# Mutating a minibinder against SlyA

The target is the transcriptional regulator SlyA from Oscillospiraceae.

Target sequence: MNDDIRFIVGLLGQIHILHRIYVHRALSATDIYFGQFPILEYVEKHEKCTQRELADTLQVSPPSIATSVKRMQKTGLLEKENDENDLRRTRISITEKGRAQMNQCRRAFDMIDLQMFEGFSEEETALFKEYLSRVIANLTTDEFRGKTMFSLIQTMTNEKHAQLRGKEGSI

Starting binder: DDDDDDDDDAIVARFFAWLFFEAFERGDFSRAQQTLKRFRNFSKRTGSEAAVDAFFYFLRLFIF

Co-folded model of the target and the binder:
């Protein structure tokens, strides 16, 4: 095996690990758990929405949304108020803290990508894109030709599921 | 108001990506498969390319 090839494959793994470290640190500087991000985004756009509207839009159960909203209320990201016309319904709004922390996360996530390519020229970036595309093309054999990223993720998930069932069946 | 549907679709897509990731990381591949099927149906129903882009962008923060 070419020593440069082994080294380059190792660099891909290191990039992955470093990127995850920076994402984790960005979230750890806030009270936001990553799964809460889309919930906060929806409430930010749709101030005073009901928990029913949120659950319907995100296609999750009302108890699950209630649990998430309660947790975010406890950390000061969301606030509840009763509906004036129906006291049995609650309305949800993002707090000033919630909005500020959302913006902090957005900025931090963007800066991670920019940091990775600091100092690259346009030509260097284009060449890097070309080389990565060629590596992907070499891995894209007949069975993967024309598959979208969605289809590839589905294939990976199906194979892991089948592997688990195969082990259960063999035991 | 015309852009609100695309923005909401992107928000929903990011939530699907999180649900997929959590199931996948726990080894619950049956639920991960179901989540992918639900998102594919959502994507087809809306026709939103912004939703597909939002799903993969958000998912990449966890997997890569």
């Amino acid at each position: 095996m070419n020593d440069d090839i082994r080294f380059i494959v190792g660099l891909l793994g290191q990039i992955h690990i470093l990127h995850r470290i920076y994402v984790h640190r960005a979230l750890s500087a806030t009270d936001i758990y990553f799964g809460q991000f889309p919930i906060l985004e929806y409430v930010e756009k749709h101030e005073k929405c009901t928990q029913r509207e949120l659950a319907d839009t995100l296609q999750v159960s009302p108890p699950s949304i209630a649990t998430s909203v309660k947790r975010m209320q406890k950390t000061g990201l969301l606030e509840k108020e009763n509906d004036e016309n129906d006291l049995r319904r609650t309305r949800i709004s993002i707090t000033e803290k919630g909005r500020a922390q959302m913006n902090q996360c957005r900025r931090a996530f963007d800066m991670i990508d920019l940091q990775m390519f600091e100092g690259f020229s346009e030509e260097e970036t284009a060449l890097f894109k070309e080389y990565l595309s060629r590596v992907i093309a070499n891995l894209t054999t007949d069975e993967f030709r024309g598959k979208t990223m969605f289809s590839l993720i589905q294939t990976m998930t199906n194979e892991k599921h089948a592997q688990l069932r195969g082990k259960e069946g063999s035991i | 108001d015309d852009d609100d549907d695309d923005d909401d679709d992107a928000i929903v897509a990011r939530f699907f990506a999180w649900l997929f990731f959590e199931a996948f990381e726990r080894g619950d591949f049956s639920r991960a498969q179901q989540t992918l099927k639900r998102f594919r149906n959502f994507s087809k129903r809306t026709g939103s390319e912004a939703a597909v882009d939002a799903f993969f962008y958000f998912l990449r923060l966890f997997i890569f």

All structures and binding changes here are computational predictions, not measurements.

## I63→V

Problem: Binder I63, in the C-terminal loop, makes a backbone hydrogen bond to target H16. What does shortening it to valine do?

Solution: The prediction is about the same, so the starting design stays. V63 only grazes H16, and binder R14 and L61 lose packing against target E41 and F109, respectively, at no evident cost.

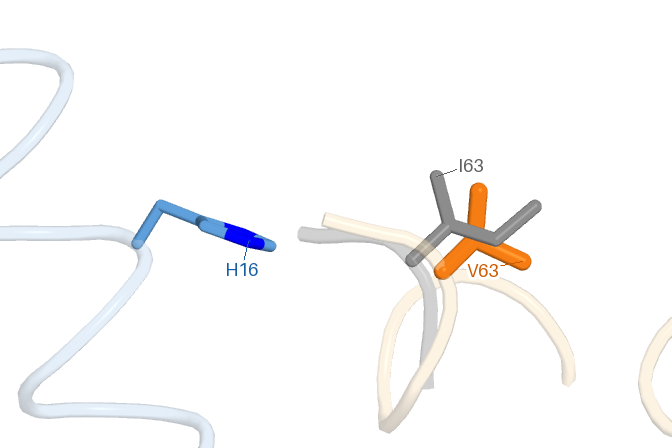
I63→V beside target H16, with the old side chain gray, the new one orange and the target blue. Only one of the repeated predictions is pictured each time, with dashes for its possible hydrogen bonds; some don't hold up in repeat predictions, and the text doesn't count them.

## S30→E and I63→G

Problem: Binder S30, in helix 2, brushes target H161, while I63 bonds to target H16. How do glutamate at 30 and glycine at 63 fare together?

Solution: The pair is computed to be favorable and is carried forward. E30 rests against H161, and G63 keeps the backbone bond. Binder L61 gains target V23 and binder F64 gains target I153 and M156, although binder F62 loses its backbone bond to target R20. Glycine may let the tail settle against nonpolar surface, but neither mutation can be credited alone.

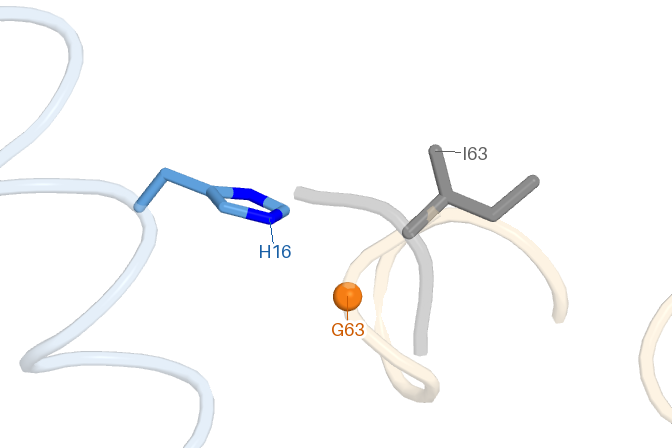
I63→G beside target H16.

## F15→M and F29→Y

Problem: Binder F15, in helix 1, contacts target P38, I39, L58 and V60. Binder F29, in helix 2, meets target K160, H161 and L164. What happens with methionine and tyrosine, respectively?

Solution: This candidate comes out ahead in the prediction and becomes the best design so far. M15 loses I39 and Y29 loses L164, each keeping its other partners. Binder R60 gains a hydrogen bond to target H19, while binder L61 leaves target V23. Flexible methionine may fit the hydrophobic patch more comfortably, but the contacts do not clearly explain the gain.

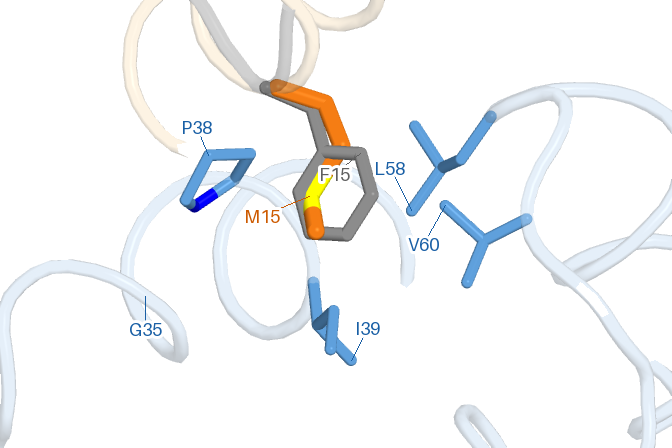
F15→M among target G35, P38, I39, L58 and V60.

## R38→S

Problem: Binder R38, in helix 2, hydrogen-bonds to the backbone of target Q59. What follows from substituting serine?

Solution: The modelled interaction is essentially unchanged, and R38 stays. Serine makes no lasting target contact, suggesting that the bond contributes little.

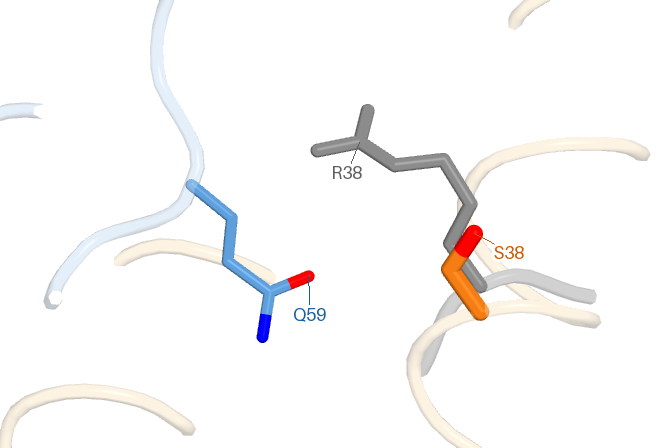
R38→S near target Q59.

## D8→Y and I11→F

Problem: In helix 1, binder D8 forms a salt bridge with target K45 and a hydrogen bond with target H46. Binder I11 nestles against target P38, E41 and Y42. What if they become tyrosine and phenylalanine?

Solution: The pair is predicted to destabilize the complex greatly and is dropped. Y8 touches H46 but makes neither polar bond, and F11 loses P38. Binder D7, F58 and L61 also lose packing. Lost charge pairing, crowding by the rings, or both could be responsible.

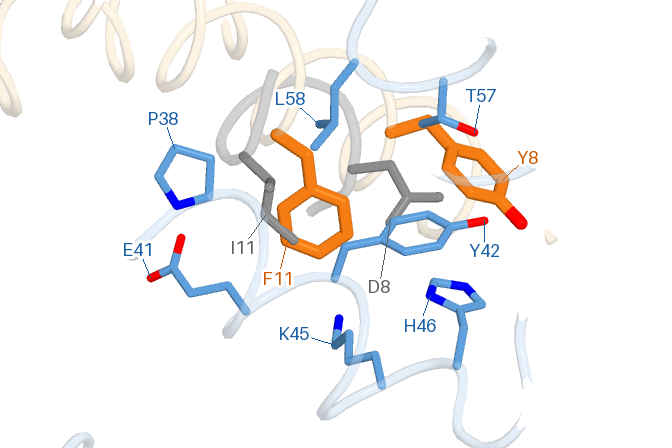
D8→Y and I11→F with target residues including P38, E41, Y42, K45 and H46.

## W18→Y and R40→E

Problem: Binder W18, in helix 1, lies over target F34 and G35, and binder R40, in helix 2, leans on target F150. How do tyrosine at 18 and glutamate at 40 compare?

Solution: The candidate scores level with the best design so far and is not kept. Both positions retain their partners, E40 adds a hydrogen bond to target Q154, and binder M15 reaches target I39. A smaller aromatic ring seems sufficient at 18.

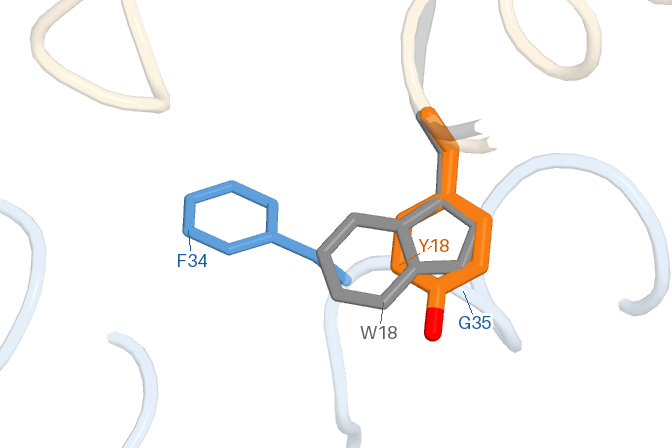
W18→Y beside target F34 and G35.

## L59→V and G63→E

Problem: Binder L59, in helix 3, skims target I153, and the backbone of binder G63 bonds to target H16. What do valine at 59 and glutamate at 63 bring?

Solution: The modelled interaction gets much weaker, and both mutations are discarded. V59 still skims I153, but E63 bonds through its backbone to target R20 instead, and binder F64 loses I153. Replacing glycine may displace the tail, though valine's lower helix propensity could also matter.

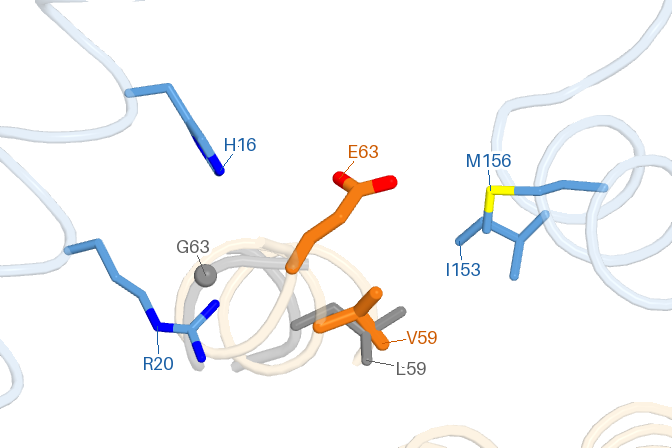
L59→V and G63→E with target H16, R20, I153 and M156.

## R14→K and E30→K

Problem: Binder R14, in helix 1, lies against target P38 and E41 and forms a salt bridge with the latter. Binder E30 contacts target H161. What if both become lysine?

Solution: The computed effect is neutral, so neither is adopted. K14 keeps P38 and the salt bridge, and K30 still meets H161, though binder Q33 loses its hydrogen bond to that histidine. The sign of the charge at 30 appears unimportant.

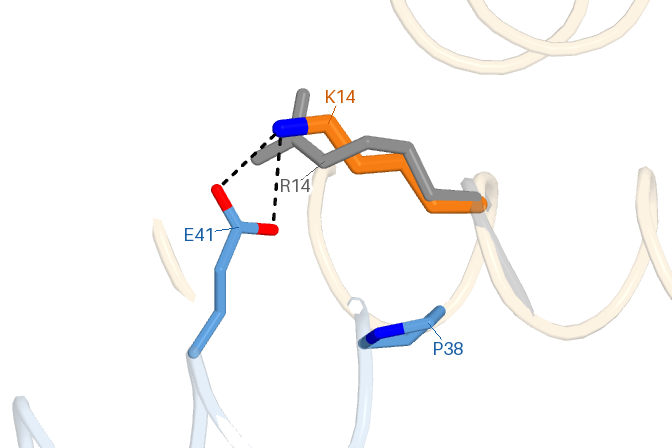
R14→K beside target P38 and E41.

## I11→F and F24→Q

Problem: In helix 1, binder I11 contacts target P38, E41 and Y42, while binder F24 covers target M156, T157 and K160. How do phenylalanine at 11 and glutamine at 24 fare?

Solution: The pair is computed to be strongly unfavorable and is dropped. The binder cannot be placed reliably, so its new contacts are unknown. Both candidates carrying F11 fall far behind, hinting at limited room there, but losing the nonpolar ring at 24 may also hurt.

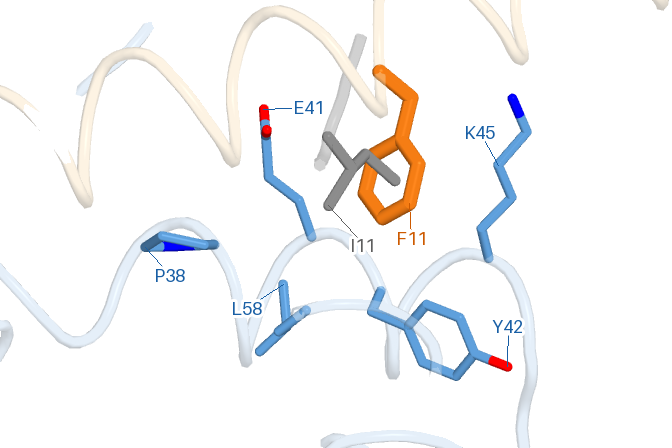
I11→F with target P38, E41, Y42, K45 and L58.

## F16→N

Problem: Binder F16, in helix 1, rests against target Q59. What does a small, polar asparagine do here?

Solution: The prediction hardly moves, and F16 stays. N16 has no persistent partner, and binder R38 loses its bond to Q59. Binder R14 and F58 lose some packing, while L61 gains target V23. The Q59 contacts look dispensable.

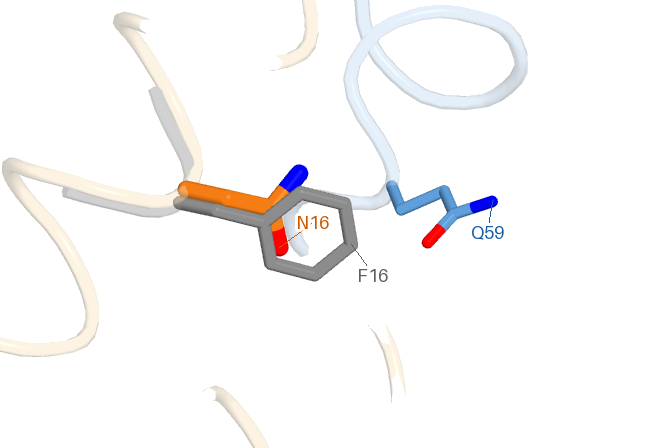
F16→N near target Q59.

## F16→L

Problem: What if binder F16, against target Q59, instead becomes leucine, which is still hydrophobic?

Solution: This candidate also ties in the prediction and is set aside. L16 makes no steady contact either, so this position seems to matter little whatever its polarity.

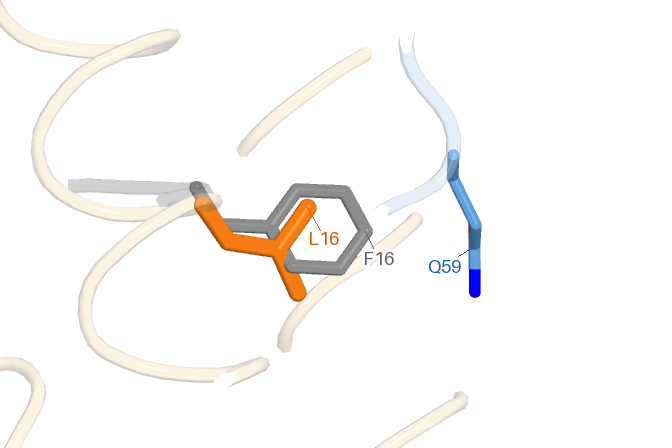
F16→L near target Q59.

## Q33→F and F56→V

Problem: Binder Q33, in helix 2, hydrogen-bonds to target N158 and H161. Binder F56, in helix 3, contacts target M149, F150 and I153. What happens with phenylalanine at 33 and valine at 56?

Solution: Predicted stability is about the same, and neither is kept. F33 lies against N158 and H161 without hydrogen bonds, and V56 loses I153. Binder E30 gains a hydrogen bond to H161, binder F24 loses target T157, and binder R60 loses its bonds to target H19 and D113. These changes may be minor or may offset one another.

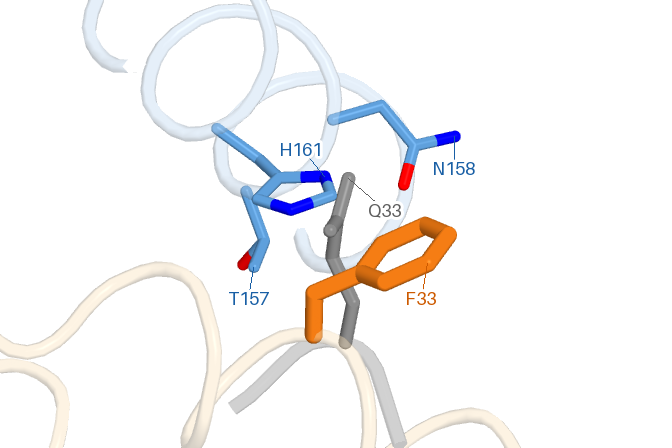
Q33→F with target T157, N158 and H161.

## L19→Q

Problem: Binder L19, in helix 1, makes only glancing contact with target V60. How does glutamine compare?

Solution: It scores about even with the best design so far, and L19 remains. Q19 grazes target Q59 and V60, and binder M15 picks up target I39. Position 19 is probably too peripheral for its polarity to count.

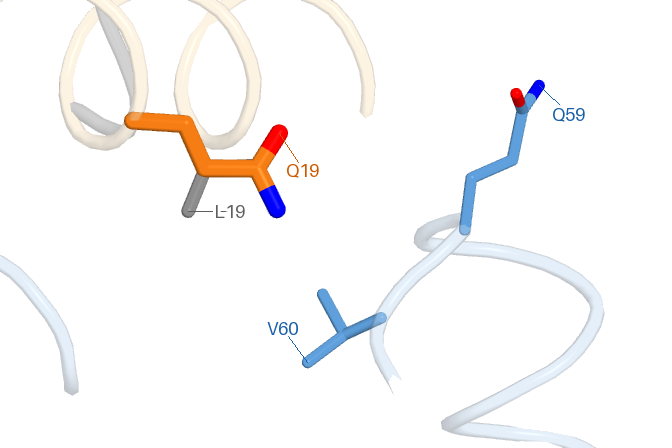
L19→Q near target Q59 and V60.

## R14→Y and Y29→G

Problem: Binder R14 touches target P38 and pairs with the charge of target E41, while binder Y29 lies along target K160 and H161. What follows from tyrosine at 14 and glycine at 29?

Solution: The candidate comes out far behind in the prediction and is discarded. Y14 trades the salt bridge for contact with target F34, F37 and P38, including a hydrogen bond to the F34 backbone. G29 and binder F24 make backbone bonds to H161 and K160, respectively, but the ring's packing at 29 is gone, and binder E30 and Q33 lose H161. The missing salt bridge, a loosened helix 2, or both may outweigh the new bonds.

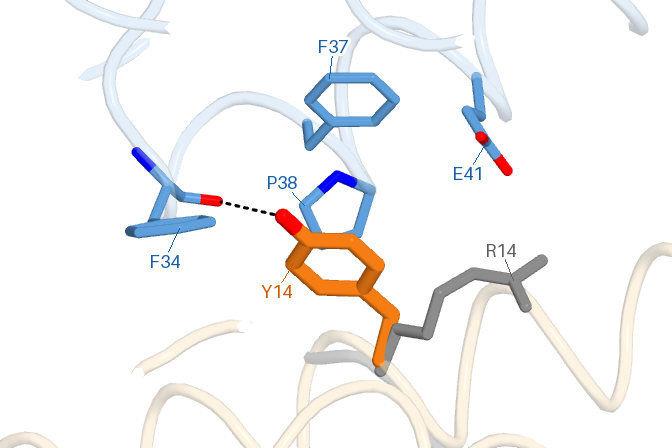
R14→Y with target F34, F37, P38 and E41.

## A13→G and R40→E

Problem: Binder A13, in helix 1, has no consistent target partner, and binder R40 leans on target F150. What do glycine at 13 and glutamate at 40 do?

Solution: The modelled interaction holds steady, and the pair is not adopted. G13 stays uninvolved, while E40 keeps F150 and again hydrogen-bonds to target Q154. That bond has now appeared twice without a gain, so it probably adds little.

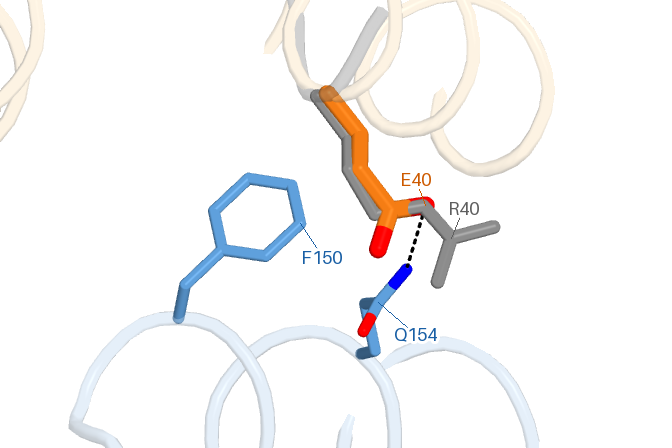
R40→E beside target F150 and Q154.

## F62→L

Problem: Binder F62, at the end of helix 3, sits against target F34. What does exchanging its ring for leucine do?

Solution: The mutation is predicted to stabilize the complex and is kept. L62 still meets F34, and binder M15 regains target I39. The I39 contact also appears in neutral candidates, so the contacts alone do not explain the gain. Leucine may simply fit beside F34 with less strain.

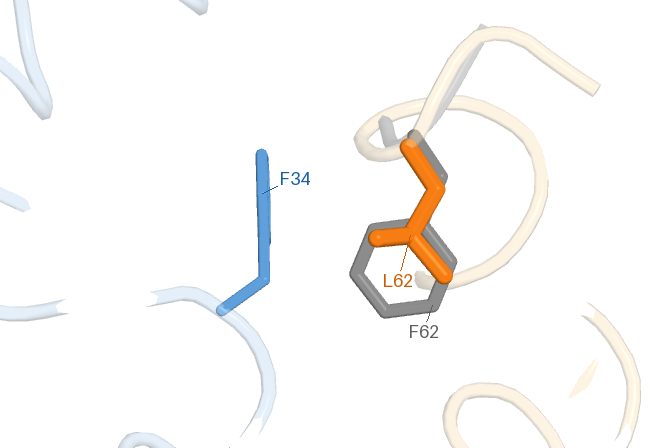
F62→L beside target F34.

## The final design

The best design overall carries F15→M, F29→Y, S30→E, F62→L and I63→G. It scores far above the start, and its interface is predicted with confidence.

Final binder: DDDDDDDDDAIVARMFAWLFFEAFERGDYERAQQTLKRFRNFSKRTGSEAAVDAFFYFLRLLGF

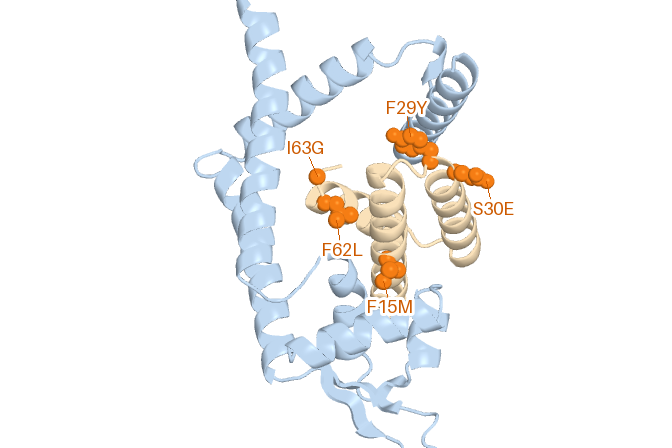
The final complex, with the target pale blue, the binder pale orange and the side chains that differ from the start as orange spheres.

## What this target wants from a binder

The predictions favor a broad hydrophobic interface with a few charge pairs. In helix 1, binder I11, M15 and W18 cover the target surface around F34, P38 and L58. Binder F58, L61 and L62 also gather at target F34, and leucine over phenylalanine at 62 is the only gain traced to a single mutation. Binder F20, F24, L36, F39, F56 and F64 supply nonpolar side chains along the target stretch from M149 to K160.

The favored designs keep an acid at binder position 8 for target K45, a base at 14 for target E41, an aromatic ring at 29 and a long side chain of either charge at 30 for target H161, and glycine at 63 near target H16. Binder positions 16, 19, 38 and 40 appear tolerant.

The predictions argue against phenylalanine at binder position 11. They also counsel caution with D8→Y, R14→Y, F24→Q, Y29→G, L59→V and G63→E, although each of these, like I11→F, appears only in a paired mutation.